Engineer: What surface does the binder cover, on this DUF2283 domain-containing protein from the Microgenomates group?

Analyst: Mostly strands and their connecting loops, plus part of a helix, with charged and polar side chains around a hydrophobic patch.

Engineer: The target sequence is: MARVKYRYDQEDDVLMVFLGKGKIDDAQQSGNIISHLSAKGELLLLEILNASKFLKETSEVFPKEVKQQALAS

The starting antibody Fv, numbered sequentially along VH and along VL, is: VH: EVQLVQSGAEVKKPGASVKVSCKASGFTFNFKYTHWVRQRPGQGLEWIGWIDSEFEHVMFDPKFQGKARITVDASISTAYLELSRLRSDDTAVYYCSRKRLLYWGQGTLVTVSS VL: AVVMTQTPLSLPVTLGQPASISCKSSQSLLDTVGDNWLNWFQQRPGQSPKRLIYLASKRDSGVPDRFSGSGSGTDFTLKISRVEAEDLGVYYCWQGYLRHHTFGQGTKLEIK

Backbone model:
């Protein structure tokens, strides 16, 4: 099982999803999702803005423990 | 009680560098995003950038790219703004801020003069 | 970059009368789940800025109810229903949704 690390920033209501190690070179934003990429184009980190509200509307996409952490805020 | 306390005023000559500190107290946990904001005399507020204290990712307004560096020392709950190759138009009050600009430091006056 | 345009830049008022400040964003601040990421700030002379309004219309704790924010997408308004002497100073809008975050130019509220 791949270990995806999650960090919920309660102060700013941002969910961070860590997908890989490496130096972030670029970022692309599509609505509430910011994708951080390596120089080789590998997806390293996702930031999800307005996470508590976003996850209610897209809850079937993310793991239950991540949703519970964000929604409890 | 939540506080952001900044280092004291600085007087610098053109071409020098300055490092302003912002120490957080009353926050016993992570500083996710610390923002830096500039206000030149008689002017409005300008957002400089932010740092994620855990992973040390930074974002800058393009006009500060290469001019500013933002760092953090999480062990002492302190963020830093470093400005290089100072010019007279860098004279300003520099603020740190947190939680989408809800909490603000008292400001640090940096004066650049010959 | 997102440009935030405030009007007017100077707003002379009579105490006890209403005031209205406009902020226009060059790009929509409406996120994918229906929130508008526009904040309003007050700066009294010699003080740090103070956040008044977040998410376009929500007052921060301790902010008097004479302050209200409205708007969506690109057009936003801050209203003060009855101006008091303590309200004098400069007001800024700020967007925290799109890279890179930006302030409006400020609106100076002053006695006339």

Analyst: All structures here are computed, and each effect comes from comparing modelled interfaces, with nothing measured. Each candidate is judged against the parent, the best design so far.

Engineer: VL D31, in CDR-L1, hydrogen-bonds to target N32 and N50. How does D31N look for binding?

Analyst: Very poor: predicted binding deteriorates sharply, and no reliable complex emerges. Asparagine keeps the shape but loses the charge and turns an acceptor into a donor, so the target's amides may need a carboxylate.

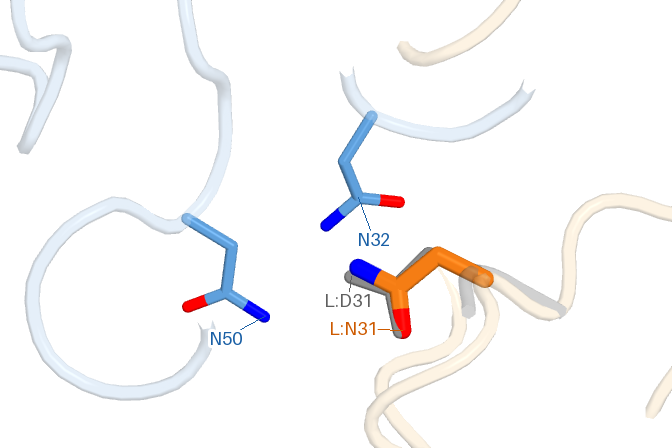
VL D31N overlaid on the parent's pose near target N32 and N50, with the old side chain gray, the new one orange and target residues blue. These views use one predicted model apiece and draw its polar contacts as dashes; the text goes by what most predictions agree on, which may be fewer bonds.

Engineer: VL W37, in the same loop, rests against target N50. I'm curious whether W37T holds the target more firmly.

Analyst: No, less firmly, by prediction. Threonine makes no lasting contact, and VL Y97 loses its hydrogen bond to target N32. In this parent, the large ring may help position its neighbors.

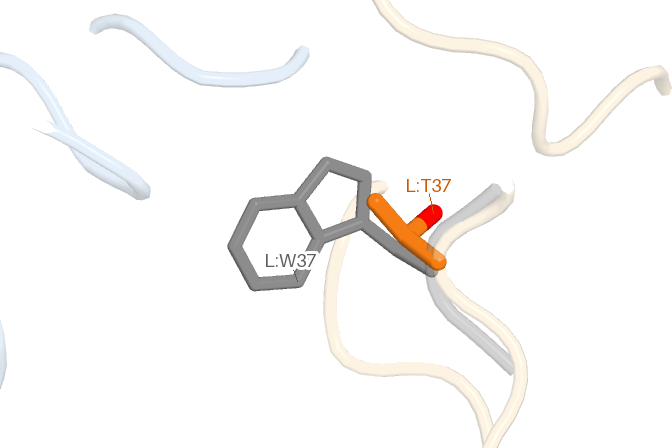
VL W37T, with no target residue near enough to draw.

Engineer: VH E54, in CDR-H2, forms a salt bridge with target R7. Would ordering E54P give me a better binder?

Analyst: No, a far worse one is expected, and its placement is uncertain. Proline removes the charge and constrains the backbone; either could be responsible.

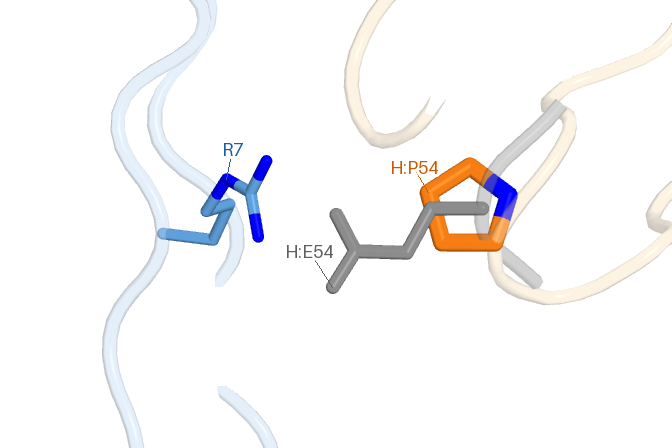
VH E54P on the parent's pose, beside target R7.

Engineer: VH R98, in CDR-H3, pairs with target E11. Claim: R98P binds better than the parent. Agree or disagree?

Analyst: Disagree; it is predicted to bind worse, with no dependable pose. Proline cannot form that salt bridge and may distort the base of the loop.

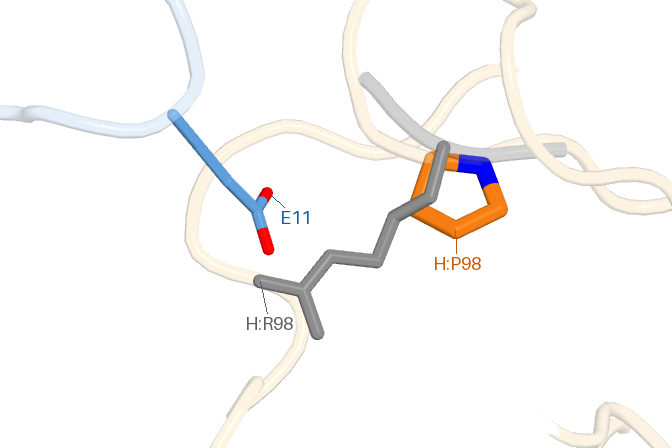
VH R98P on the parent's pose, beside target E11.

Engineer: VH Y33, in CDR-H1, lies against target D12 and hydrogen-bonds to E47. VL D35, in CDR-L1, bonds to target N50 and pairs with K53. How does VH Y33I with VL D35E look?

Analyst: Very poor; modelled binding falls steeply, and the docking is unresolved. Isoleucine lacks the hydroxyl, while glutamate may overshoot the aspartate's partners. I can't divide the blame.

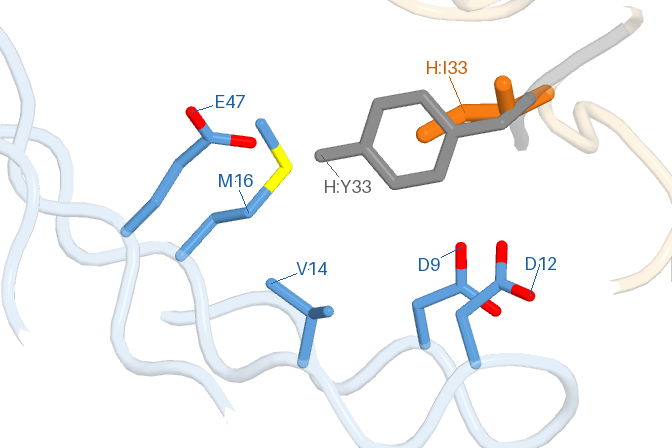
VH Y33I on the parent's pose, among target D9, D12, V14, M16 and E47.

Engineer: VH D52, in CDR-H2, grazes target M16. VL V33, in CDR-L1, sits against target N50, K53, F54 and E57. Does VH D52E with VL V33Y grip more firmly?

Analyst: Yes, more firmly in the prediction, and both mutations enter the parent. VH E52 reaches target F18, as does VH E54, while VH F55 gains target G20 and K21. VL Y33 lies against target N32, N50, K53 and E57 and hydrogen-bonds to E57, though VL T32 slips off target G31. Longer side chains plausibly fill spare room, but neither mutation can be credited alone.

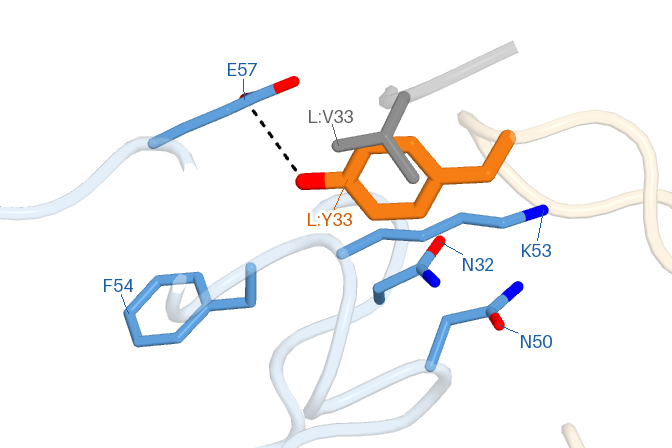
VL V33Y among target N32, N50, K53, F54 and E57.

Engineer: VL Y97, in CDR-L3, contacts target G31 and L49, hydrogen-bonding to G31's backbone and, through its own backbone, to Q29. Should I order Y97I for a better binder?

Analyst: No, expect a worse one. Only the contact with target L49 survives. Hydrophobic bulk apparently can't replace tyrosine's reach and hydrogen bonding.

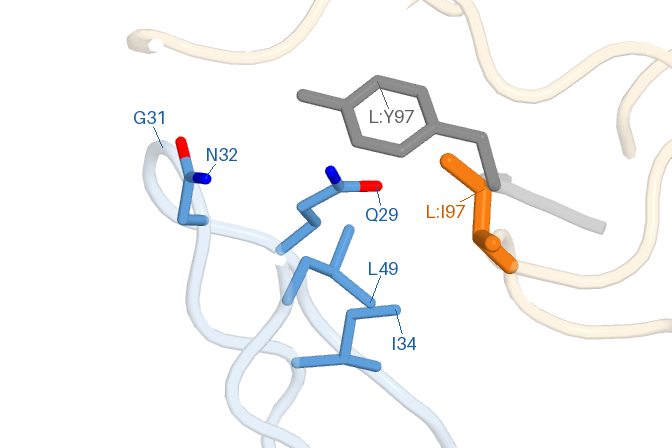
VL Y97I with target Q29, G31, N32, I34 and L49.

Engineer: VL W37 now touches target D12, V14, L49 and N50, and VL Y97 is as before. Claim: VL W37L with Y97I beats the parent.

Analyst: Disagree; computed binding is far worse. VL L37 only brushes target L49, and VL I97 keeps just the backbone bond to target Q29, although VH R100 gains a backbone bond to target D12. The drop exceeds that of Y97I alone, so shrinking both aromatics probably leaves too little against L49.

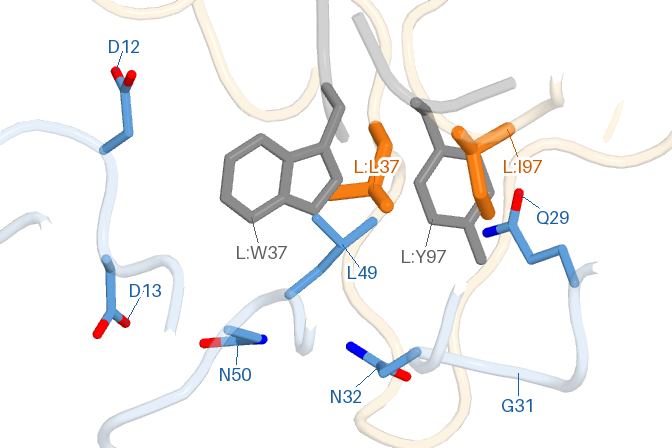
VL W37L and Y97I near target D12, Q29, G31, N32, L49 and N50.

Engineer: VL Y33 spans target N32, N50, K53 and E57, and VL Y97 still bonds to target Q29 and G31. How does VL Y33D with Y97F look?

Analyst: Very poor, with a large predicted loss and no trustworthy arrangement. Aspartate could be repelled by target E57, and phenylalanine lacks a hydroxyl. Their separate costs are unknown.

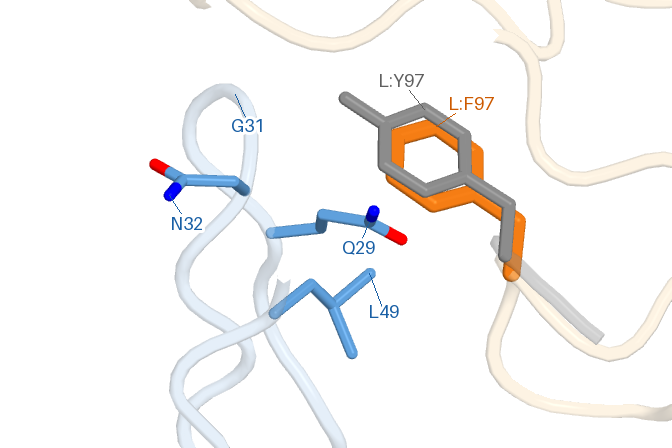
VL Y97F with target Q29, G31, N32 and L49.

Engineer: VL D31 bonds to target N32 and N50, and VL T32 bonds to target N32 through both backbone and side chain. I wonder whether VL D31N with T32I holds on more firmly.

Analyst: No, much less firmly in the model, which settles on no clear pose. D31N alone does similar harm in the starting design, so it could account for this without T32I.

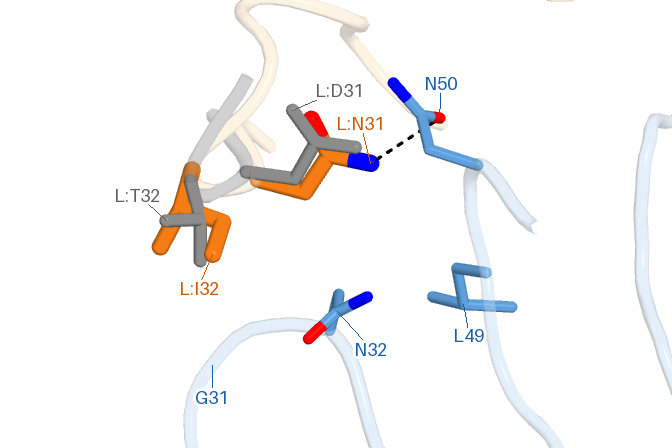
VL D31N and T32I near target G31, N32, L49 and N50.

Engineer: Take VL T32, with those bonds to target N32, and VL W37, against target D12, V14, L49 and N50. Would ordering VL T32V with W37Y get me a better binder?

Analyst: No, a roughly equivalent one is predicted, so the parent stays. VL V32 keeps the backbone bond and rests on target N32, VL Y37 bonds to target N50's backbone, and VH F31 picks up target M16. The threonine hydroxyl seems dispensable, at least in this pairing.

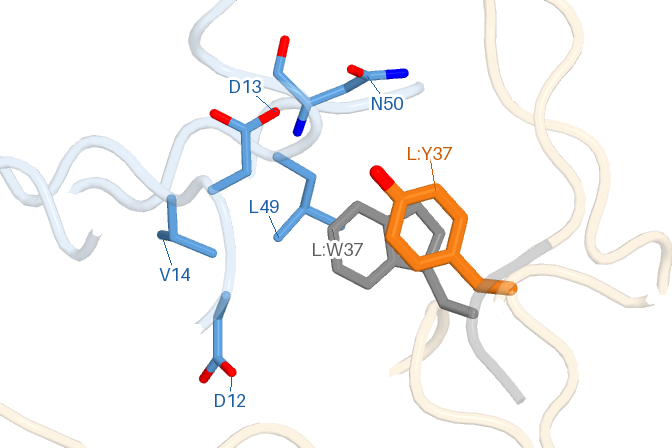
VL W37Y with target D12, D13, V14, L49 and N50.

Engineer: VH K32, in CDR-H1, only skims target D9, and VH L102, in CDR-H3, skims target E11. Claim: VH K32R with L102S binds better.

Analyst: Disagree; predicted binding is about equal, and neither is kept. Neither new residue makes steady contact, and there was probably little to lose.

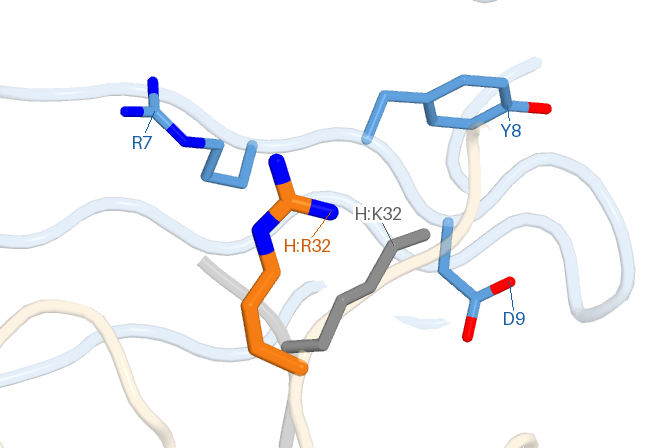
VH K32R beside target R7, Y8 and D9.

Engineer: Back to VL D31 and its hydrogen bonds to target N32 and N50. How does D31R look?

Analyst: Very poor: expected binding drops heavily, without a credible pose. Arginine is long, positive and a donor. Together with D31N, this suggests the site wants a compact, negatively charged acceptor.

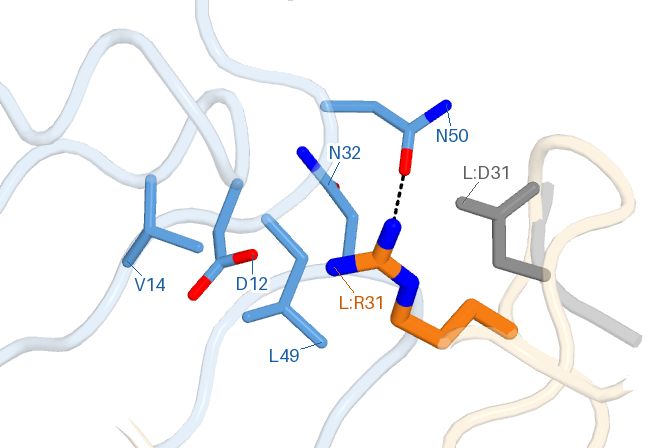
VL D31R near target D12, V14, N32, L49 and N50.

Engineer: In the present parent, with VL W37 against target D12, V14, L49 and N50, does W37T leave the target bound more firmly?

Analyst: No, about as firmly, by prediction, and it isn't adopted. Threonine again makes no stable contact, but VH R100 gains a backbone bond to target D12, and VL T32 engages target N32 more closely. This mutation hurts the starting design, so the tryptophan's value seems to depend on its surroundings.

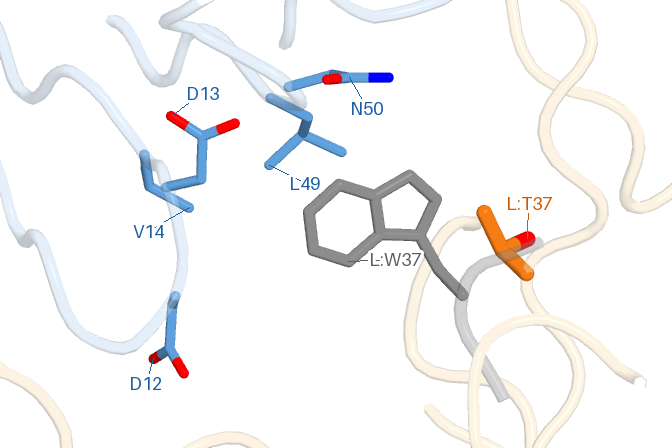
VL W37T with target D12, D13, V14, L49 and N50.

Engineer: VL H100, in CDR-L3, has no consistent contact with the target. Would H100Y be a better binder to order?

Analyst: Yes, the prediction is a better binder, and it becomes the parent. The tyrosine stays off the target too, while VH F27 gains target E11 and VH Y33 gains target V14. It may act indirectly on the loops, but its own contacts don't explain the gain.

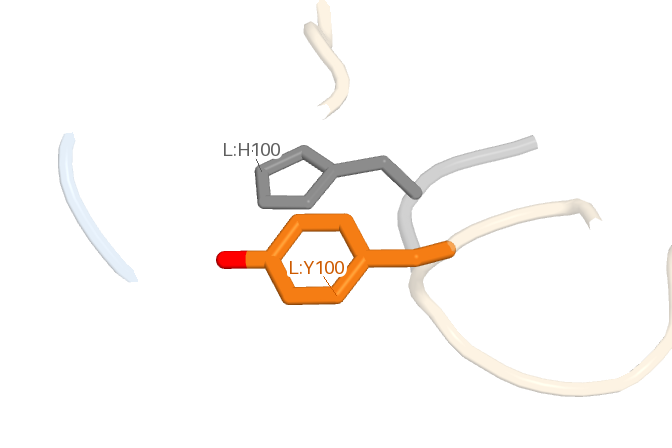
VL H100Y, with no target residue within drawing range.

Engineer: VH F31, in CDR-H1, leans on target R7. Claim: F31R improves on the parent.

Analyst: Disagree; modelled binding is about the same, so phenylalanine stays. Arginine finds no regular partner and VH F27 leaves target E11, but VH K32 gains a salt bridge to target D9. These shifts may cancel.

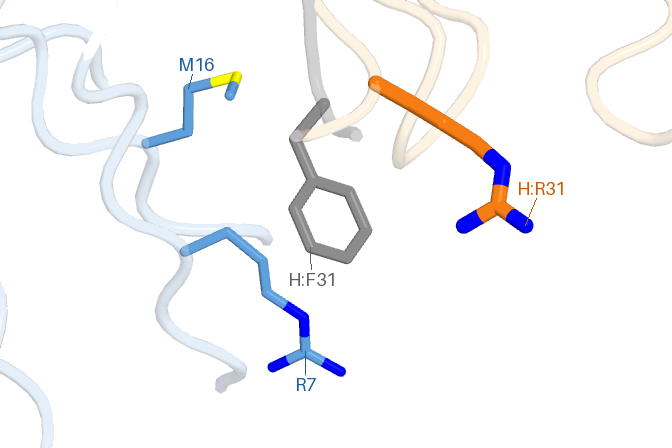
VH F31R near target R7 and M16.

Engineer: VH F55, in CDR-H2, now lies against target K5, R7 and F18. How does F55Y look?

Analyst: Promising: predicted binding improves, and the mutation is kept. Tyrosine retains target K5 and F18, trading R7 for G20 and K21. VH M59 gains target A27 and VL T32 settles against target G31 and N32, while VH F27 loses target E11. A polar-tipped ring may suit this lysine-flanked edge, though no hydrogen bond from it appears.

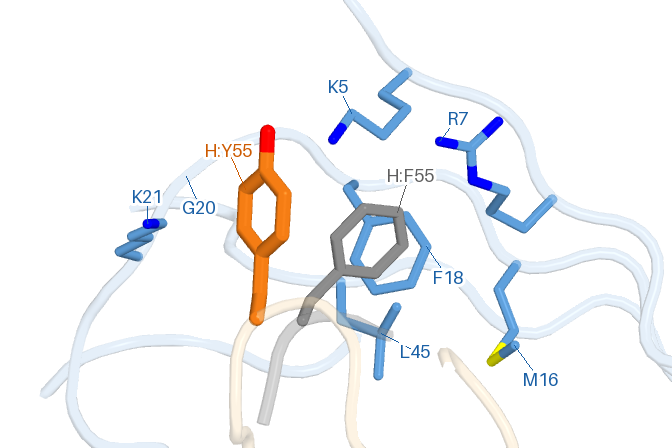
VH F55Y among target K5, R7, M16, F18, G20, K21 and L45.

Engineer: Which design comes out best overall?

Analyst: The one carrying VH D52E and F55Y with VL V33Y and H100Y. It is predicted to bind far better than the start, with a confidently modelled interface.

Its sequence is: VH: EVQLVQSGAEVKKPGASVKVSCKASGFTFNFKYTHWVRQRPGQGLEWIGWIESEYEHVMFDPKFQGKARITVDASISTAYLELSRLRSDDTAVYYCSRKRLLYWGQGTLVTVSS VL: AVVMTQTPLSLPVTLGQPASISCKSSQSLLDTYGDNWLNWFQQRPGQSPKRLIYLASKRDSGVPDRFSGSGSGTDFTLKISRVEAEDLGVYYCWQGYLRYHTFGQGTKLEIK

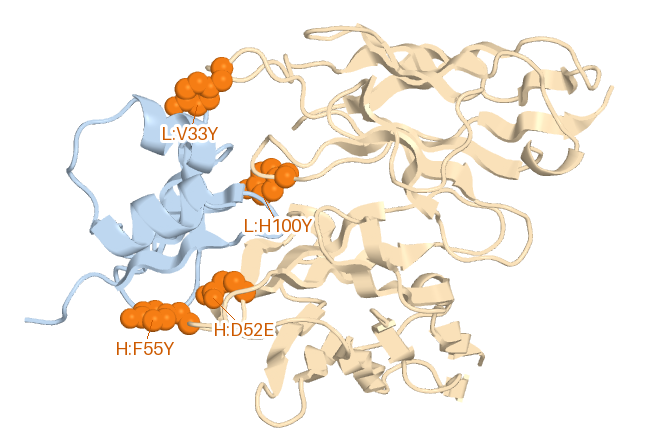
The whole final complex, with the target pale blue, the binder pale orange and the side chains that differ from the start as orange spheres.

Engineer: So what does this target want from a binder?

Analyst: The predictions favor a short carboxylate at VL 31 for target N32 and N50, glutamate at VH 54 for target K5 and R7, and arginine at VH 98 for target E11. They favor tyrosine at VL 97 by target G31 and L49, at VH 55 by target F18, and at VL 100, away from direct contact.

Support comes only from paired mutations for VL Y33 on the target's helix, VH E52 against target F18, VH Y33 bonding to target E47, and VL D35 pairing with target K53. VH 31, 32 and 102 and VL 32 look more tolerant, while VL 37 depends on context.

The predictions argue against neutralizing or reversing the charge of VL D31, putting proline at VH 54 or 98, and replacing VL Y97 with isoleucine, especially alongside leucine at VL 37.